Shaping a nanobody against a bacterial DUF1330 domain-containing protein

The starting design is a nanobody that sits across a helical stretch and neighboring strands of its target, a bacterial DUF1330 domain-containing protein. All structures and outcomes here come from computer prediction, and none is measured in the laboratory.

Target sequence: MRIAMSESATLVVTGTPNPNEMESIQGYLQGVMPLLLGAGGKLVKRLKVENVLHGTPSGMAMVMDFDSVEAITTMFASEQYTALIPMRDKGFSAMNILVTRNM

Starting nanobody: EVQLVESGGGVVQPGGSLRLSCAASGSTSDFDFEYWYRQAAGIERELIATILFGVLILYVDSVKGRFTISRDNSENTMYLQMNSLRAEDTGLYYCAASRATPGSAYDYWGQGTLVTVSS

In silico complex, binder last:
């Protein structure tokens, strides 16, 4: 009999804010944070990028834990999230949204 | 239950400086977003500076290099240092803050402080 492992999942987001689009940055973040919290997200870290030593420039990162992959993917597929995409794409020149599990 | 109160507005000559304060009653450690807006007569309110998540500071181009937003957590107070003021900076200045909760974000607003730049 195997002991069941935790099915927790971790959301990792990196983003490059476009400072010329402050209203879109604000609107996206004000919209998405309640959705993440409502899906049961627990903040682990919120980070400002000080330097990029290699790779694509990024300005900020966030790590949140969730009870499951499905909690994350259901929220990102929702109509409420989809309505935020225009502000996301205008306010951030790049963003990576990664659903992860422990190895 | 959180109240924001601006102060420090006044009349100043072009090229002058003012420091605005935004004092919060209650805890400011819980705010996710903090803002300064201004509103000239007959114009919609304009977002001019923000602190996102306590660390990422952004400014609109018209104030960049002249205005500096900062915060003193021991005094629960946010500041806007305004240098090299111009007549077009005249307006009512508001501070605002937001706290995200599951399902919504709550916005808090001050009453505004008047800045007049005139000779």
């Amino acid at each position: 009999m195997r002991i069941a492992m935790s099915e927790s999942a971790t959301l990792v987001v990196t983003g490059t804010p476009n400072p010329n689009e402050m209203e879109s940055i604000q609107g996206y973040l004000q919209g998405v944070m309640p959705l993440l919290l409502g899906a049961g997200g627990k903040l682990v870290k919120r980070l400002k990028v000080e330097n990029v030593l290699h790779g694509t420039p990024s300005g900020m990162a966030m790590v949140m834990d969730f009870d499951s992959v499905e909690a994350i993917t259901t929220m990102f597929a929702s109509e409420q999230y989809t309505a935020l995409i225009p502000m996301r794409d205008k306010g951030f020149s790049a963003m990576n949204i990664l659903v992860t599990r422990n190895m | 239950e959180v109240q924001l109160v601006e102060s420090g507005g006044g009349v100043v000559q072009p090229g002058g400086s003012l420091r605005l304060s935004c004092a919060a009653s209650g805890s400011t450690s819980d705010f996710d977003f903090e803002y300064w807006y201004r509103q000239a007569a007959g114009i919609e309110r304009e977002l001019i500076a923000t602190i996102l998540f306590g660390v990422l500071i952004l400014y609109v181009d018209s104030v960049k290099g002249r205005f500096t937003i900062s915060r003193d957590n021991s005094e629960n107070t946010m500041y806007l240092q305004m240098n090299s003021l111009r007549a077009e900076d005249t307006g009512l200045y508001y501070c605002a803050a937001s706290r995200a909760t599951p399902g919504s974000a709550y916005d808090y607003w001050g009453q505004g402080t008047l800045v007049t730049v005139s000779s």

Numbering runs sequentially along each chain, with no antibody scheme. The binder's CDR1 loop meets target Gln26, Leu29 and Gln30. CDR2 spreads mostly hydrophobic side chains from target Met22 to Met33 and Met60, while CDR3 follows the helix from Gln30 to Leu37. This design is the first current lead, and each round changes whichever design holds that place.

What happens with F53D, where the binder's Phe53 in CDR2 rests against target Leu29, Met33, Arg46 and Met60? Computed binding goes down. Asp53 forms a salt bridge with target Arg46 but loses the leucine and both methionines. The charge pair probably cannot repay the loss of hydrophobic packing.

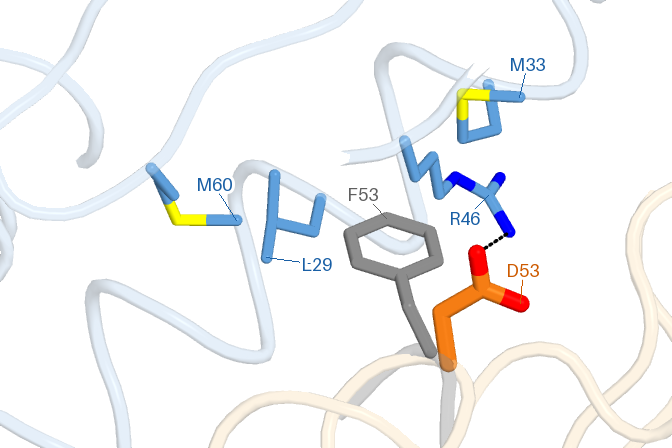
F53D is shown beside target Leu29, Met33, Arg46 and Met60, with the old side chain gray, the new one orange and target residues blue. In every panel, a dashed line is a polar contact in that particular model; only those that persist from model to model count as bonds in the text.

How does Y35D/T50W fare, given that Tyr35 in CDR1 lies against target Gln26 and hydrogen-bonds to Gln30, while Thr50 in CDR2 touches target Met22? The pair is strongly disfavored by the calculation. The nanobody adopts a different pose, its Asp35 forming a salt bridge with target Arg46 and its Trp50 meeting target Leu43 and Arg46. These contacts seem a poor substitute for the original fit, though neither change can be blamed alone.

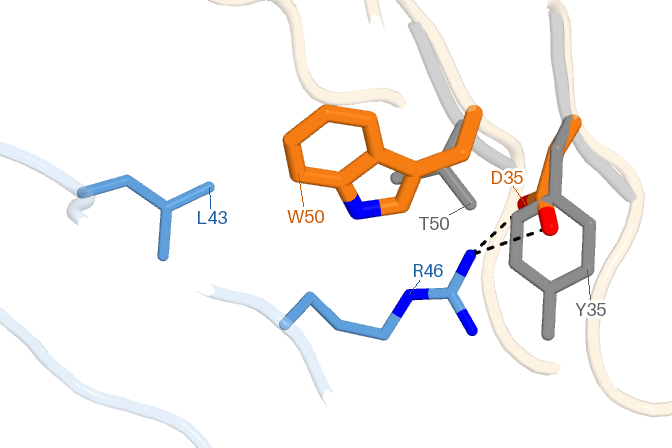
Y35D/T50W is shown near target Leu43 and Arg46, with the old binder laid onto the new pose.

What about F33I, which replaces a CDR1 ring lying on target Leu29 and Gln30? Computed binding is about the same, and the current lead stays. Ile33 keeps target Leu29 and trades Gln30 for Gln26. Elsewhere, binder Leu52 gains target Ile25 and Met60, binder Leu56 gains target Lys48, and binder Leu58 leaves target Pro19. An aromatic ring appears dispensable here.

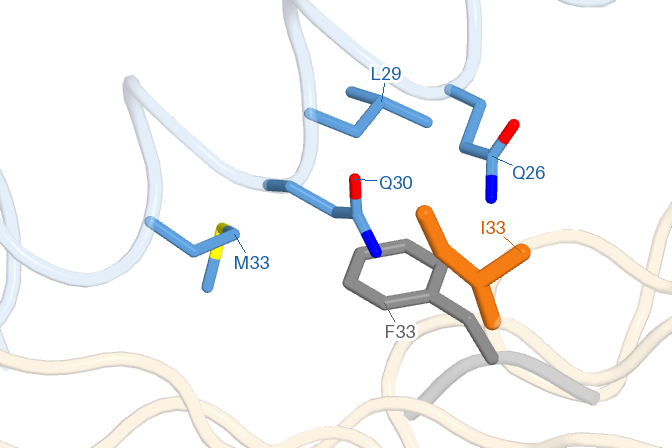
F33I is shown with target Gln26, Leu29, Gln30 and Met33.

What does L58V/T101V do, when Leu58 in CDR2 covers target Pro19 and Met22, and Thr101 in CDR3 only grazes target Pro34 and Leu37? It underperforms badly in silico. No reliable placement of the nanobody emerges, so new contacts cannot be read. A shorter side chain at binder position 58 may fall short of its partners, but this round does not separate the changes.

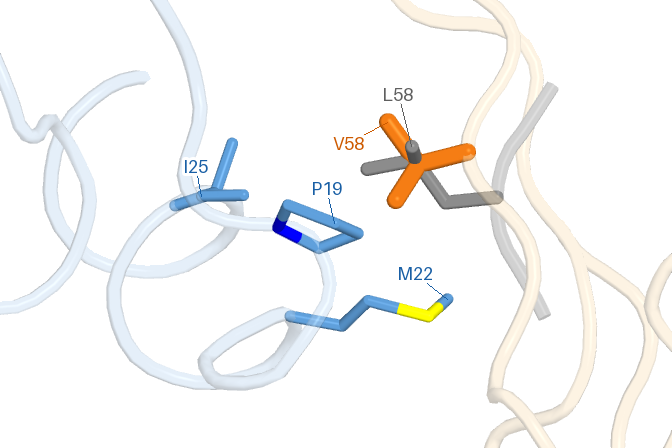
L58V is shown with target Pro19, Met22 and Ile25.

How does F53R fare at the CDR2 ring that touches target Leu29, Met33, Arg46 and Met60? Computed binding drops sharply, and the complex has no dependable pose. Arginine would bring a positive charge into a largely hydrophobic patch beside the target's own Arg46, a plausible double penalty.

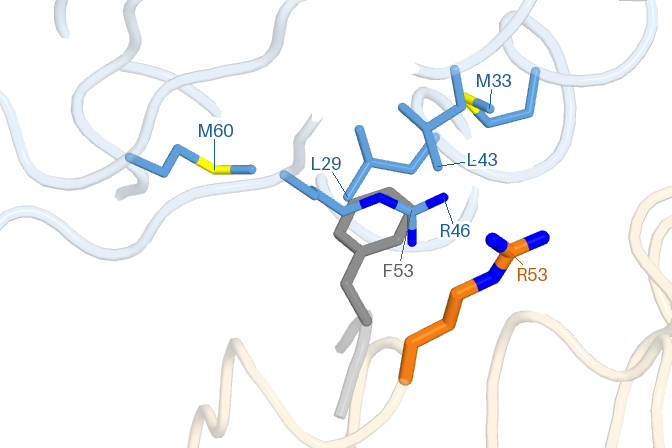
F53R is shown among target Leu29, Met33, Leu43, Arg46 and Met60.

What follows from L58V/G103A, where binder Leu58 contacts target Pro19 and Met22, and Gly103 in CDR3 shares a backbone hydrogen bond with target Pro34? The calculation strongly disfavors it and leaves the pose uncertain. Both designs carrying L58V have now fallen far, which casts suspicion on that change, though alanine could also strain a turn that needs glycine's flexibility.

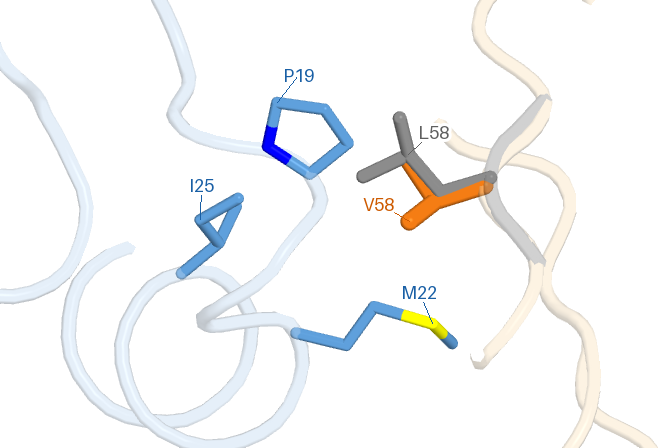
L58V is shown by target Pro19, Met22 and Ile25, with the variant laid onto the earlier pose.

What is the effect of S104L, at a CDR3 serine that just brushes target Pro34? Computed binding goes down steeply. Leu104 finds no stable partner, and the binder's neighboring Gly103 loses its backbone bond to target Pro34. The larger side chain probably displaces the loop from the helix.

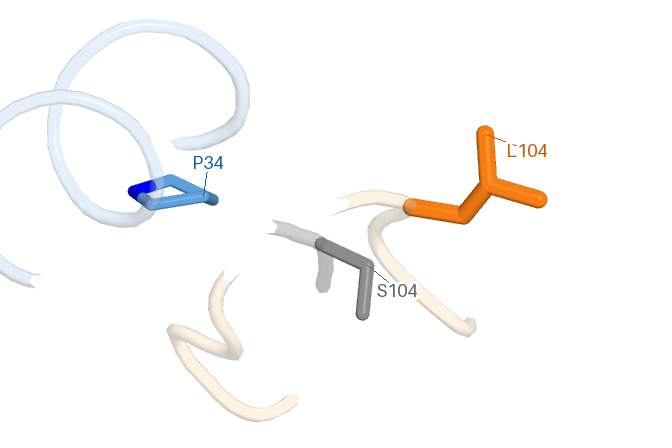
S104L is shown beside target Pro34.

And E34L/T101V, where Glu34 in CDR1 has no lasting target contact and binder Thr101 lightly touches target Pro34 and Leu37? The result is level in silico, so neither change is kept. Binder Leu34 still has no steady partner and Val101 remains peripheral, which likely explains the tolerance. This also points toward L58V as the trouble in the earlier L58V/T101V pair.

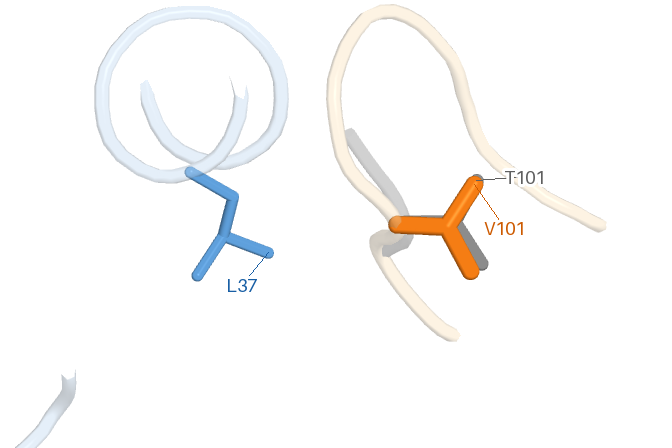
T101V is shown beside target Leu37.

How does CDR3 take A100K/T101I, with its Ala100 seated on target Met33 and Pro34 and its Thr101 skimming target Pro34 and Leu37? The design underperforms in silico. Lys100 makes no steady contact, while Ile101 moves onto target Gln30, Met33 and Pro34. The binder gains contacts with target Pro17, Asn20 and Lys48, but its Tyr35 and Tyr37 lose their hydrogen bonds and its Phe53 leaves target Met33. A long, charged residue may fit the hydrophobic site poorly and shift the interface, though the changes are not separated.

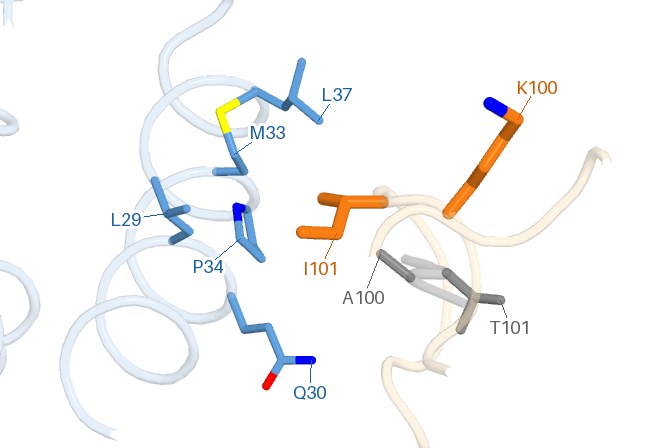
A100K/T101I is shown along target Leu29, Gln30, Met33, Pro34 and Leu37, with the old binder laid onto the new pose.

What comes of T50D/A100Y, replacing binder Thr50 on target Met22 and binder Ala100 on target Met33 and Pro34? It is heavily disfavored by the calculation, which finds no trustworthy pose. A charge against methionine, a bulky ring crowding the helix, or both could be responsible.

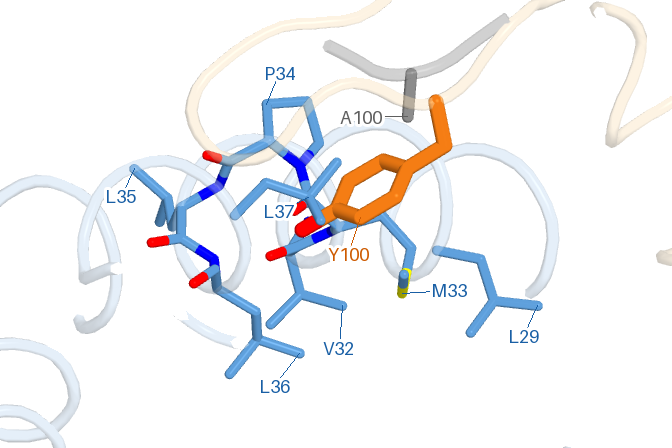
A100Y is shown near target Met33, Pro34 and Leu37, with the variant laid onto the earlier pose.

What does A105V do at a CDR3 alanine on the fringe of target Gln30 and Pro34? Computed binding goes up, and this design becomes the current lead. Val105 still touches those residues only lightly, while binder Leu58 loses target Pro19 and binder Ala100 loses target Pro34. The contacts do not explain the gain; the branched side chain might steady the loop.

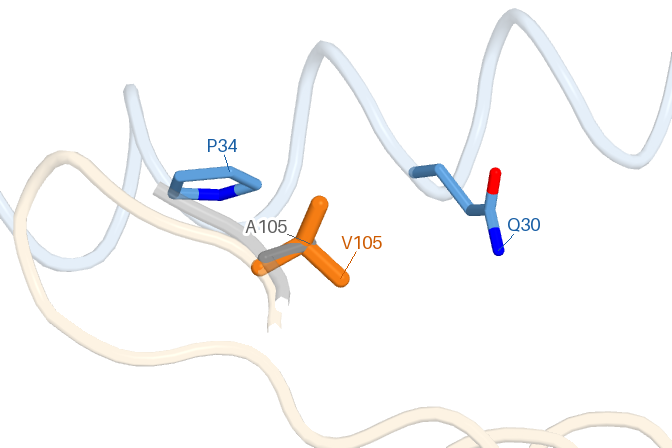
A105V is shown with target Gln30 and Pro34.

With Val105 carried forward, how does T101V fare alone, at the threonine grazing target Pro34 and Leu37? Computed binding holds steady, and the change is not kept. Val101 makes the same faint contacts, suggesting that swapping a hydroxyl for a methyl matters little here.

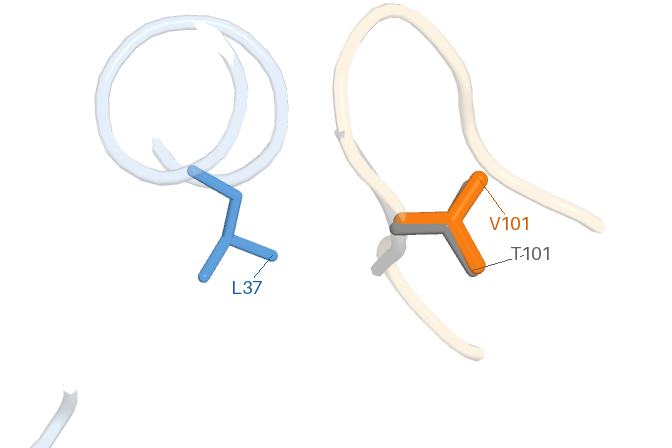
T101V is shown next to target Leu37.

What about V55I, at a CDR2 valine that now lies against target Arg46 and Lys48? The calculation has no clear preference, so valine stays. Ile55 keeps both partners and also reaches target Leu47, but the extra carbon apparently buries too little surface to matter.

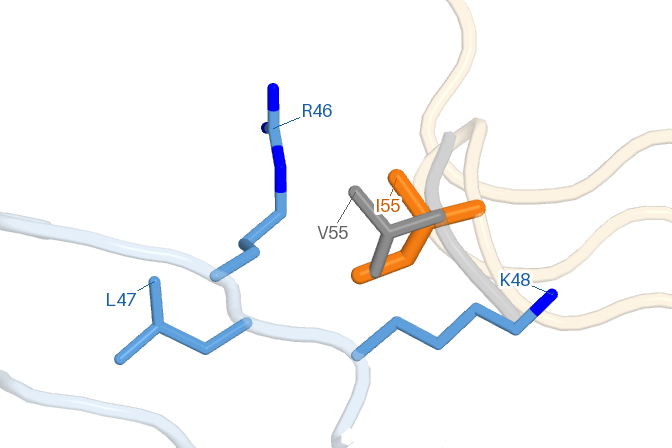
V55I is shown with target Arg46, Leu47 and Lys48.

How does V105Q compare, replacing the CDR3 valine that brushes target Gln30 and Pro34? It underperforms in silico by a wide margin. Gln105 has no lasting target contact, and the backbone bond from binder Gly103 to target Pro34 disappears. As with S104L, a longer side chain seems to unseat this stretch of loop, and polarity may add to the cost.

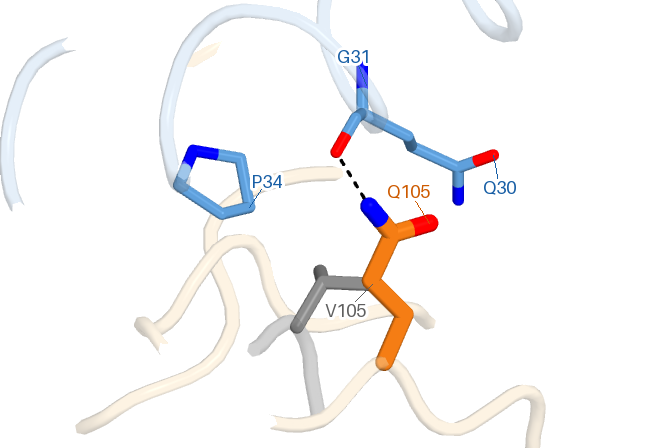
V105Q is shown with target Gln30, Gly31 and Pro34.

What happens with V55I/S104A, where binder Val55 meets target Arg46 and Lys48, and binder Ser104 skims target Pro34? Computed binding is essentially unchanged, and the current lead stands. Ile55 again adds target Leu47, and Ala104 keeps the light touch on target Pro34. Set beside S104L, this suggests that small size matters more than the serine hydroxyl.

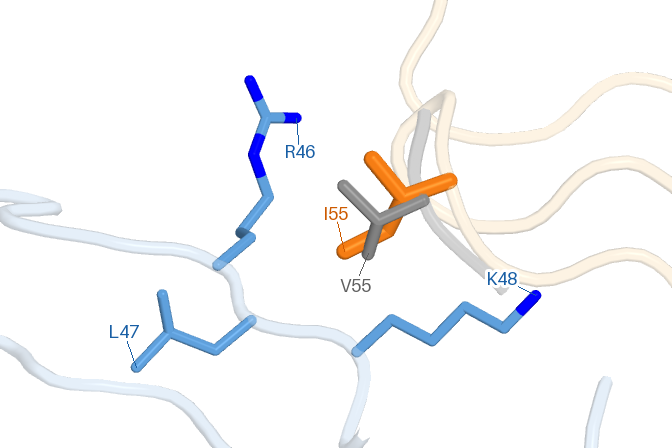
V55I is shown alongside target Arg46, Leu47 and Lys48.

What does S98A/A100V do in CDR3, where Ser98 hydrogen-bonds to target Gln30 and binder Ala100 rests on target Met33? It is strongly favored by the calculation, and both changes join the current lead. Ala98 gives up the hydrogen bond and only grazes target Gln30, but Val100 spans target Met33, Pro34 and Leu37, and binder Val105 settles against target Gln30. A compact hydrophobic group plausibly suits this helix face better than lysine or tyrosine, although the credit belongs to the pair.

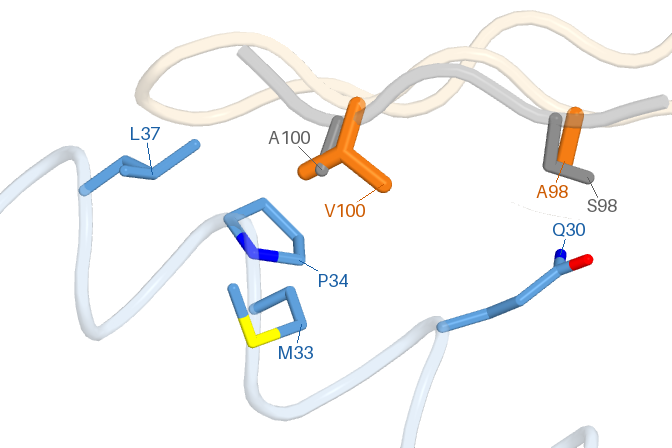
S98A/A100V is shown with target Gln30, Met33, Pro34 and Leu37.

How does D107T fare, at a CDR3 aspartate hydrogen-bonded to target Gln30? It performs about equally in silico and is not carried forward. Thr107 loses the bond and keeps only a faint contact. That bond appears to contribute little, perhaps because water can replace it.

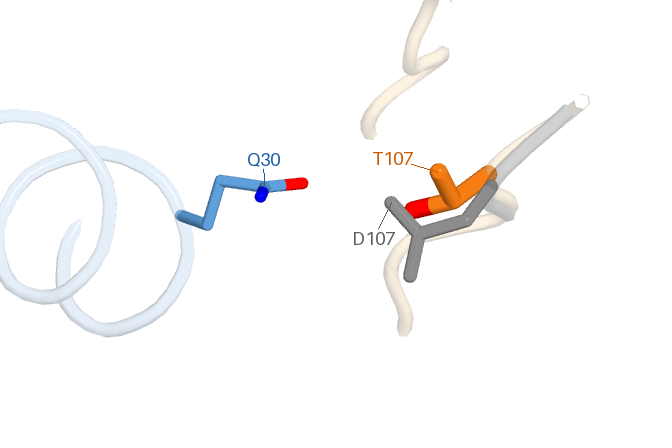
D107T is shown beside target Gln30.

What does T101V do next to the binder's new Val100, with Thr101 still at the edge of target Pro34 and Leu37? Computed binding stays level, and threonine remains. Val101 touches the same residues just as lightly, consistent with a position that carries little of the interface.

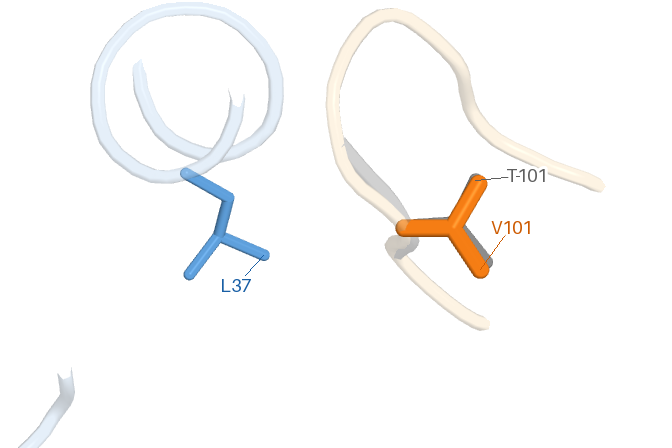
T101V is shown near target Leu37.

The best design overall carries S98A/A100V/A105V. It far outperforms the start in silico, and its interface is predicted with confidence.

Final nanobody: EVQLVESGGGVVQPGGSLRLSCAASGSTSDFDFEYWYRQAAGIERELIATILFGVLILYVDSVKGRFTISRDNSENTMYLQMNSLRAEDTGLYYCAAARVTPGSVYDYWGQGTLVTVSS

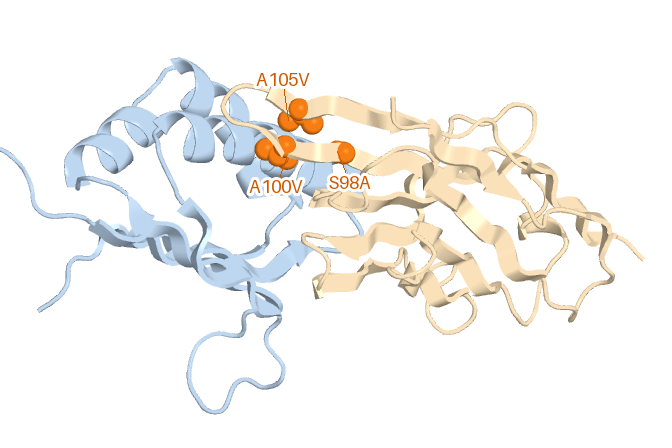
The final complex is shown with the target pale blue, the binder pale orange and the side chains changed by S98A/A100V/A105V as orange spheres.

What, then, does this target want from a binder? The predictions favor hydrophobic coverage of the helix and adjacent strands. In CDR2 that means Phe53 against target Leu29, Met33, Arg46 and Met60, and probably the full length of binder Leu58 on target Met22. In CDR3 they favor Val100, together with Ala98, with the valine on target Met33, Pro34 and Leu37, and binder Val105 against target Gln30 and Pro34. A small residue at binder position 104 appears to protect the backbone bond from Gly103 to target Pro34. The favored pose also keeps hydrogen bonds from binder Tyr35 and Tyr37 to target Gln30 and Gln26, respectively.

Binder positions 33, 34, 55, 101 and 107 tolerate the changes tried without a clear predicted gain. The calculations argue against either charge at 53, leucine at 104 and glutamine at 105. Less certainly, since these came in pairs, they also disfavor aspartate at 35 and charged or bulky residues at 50 and 100.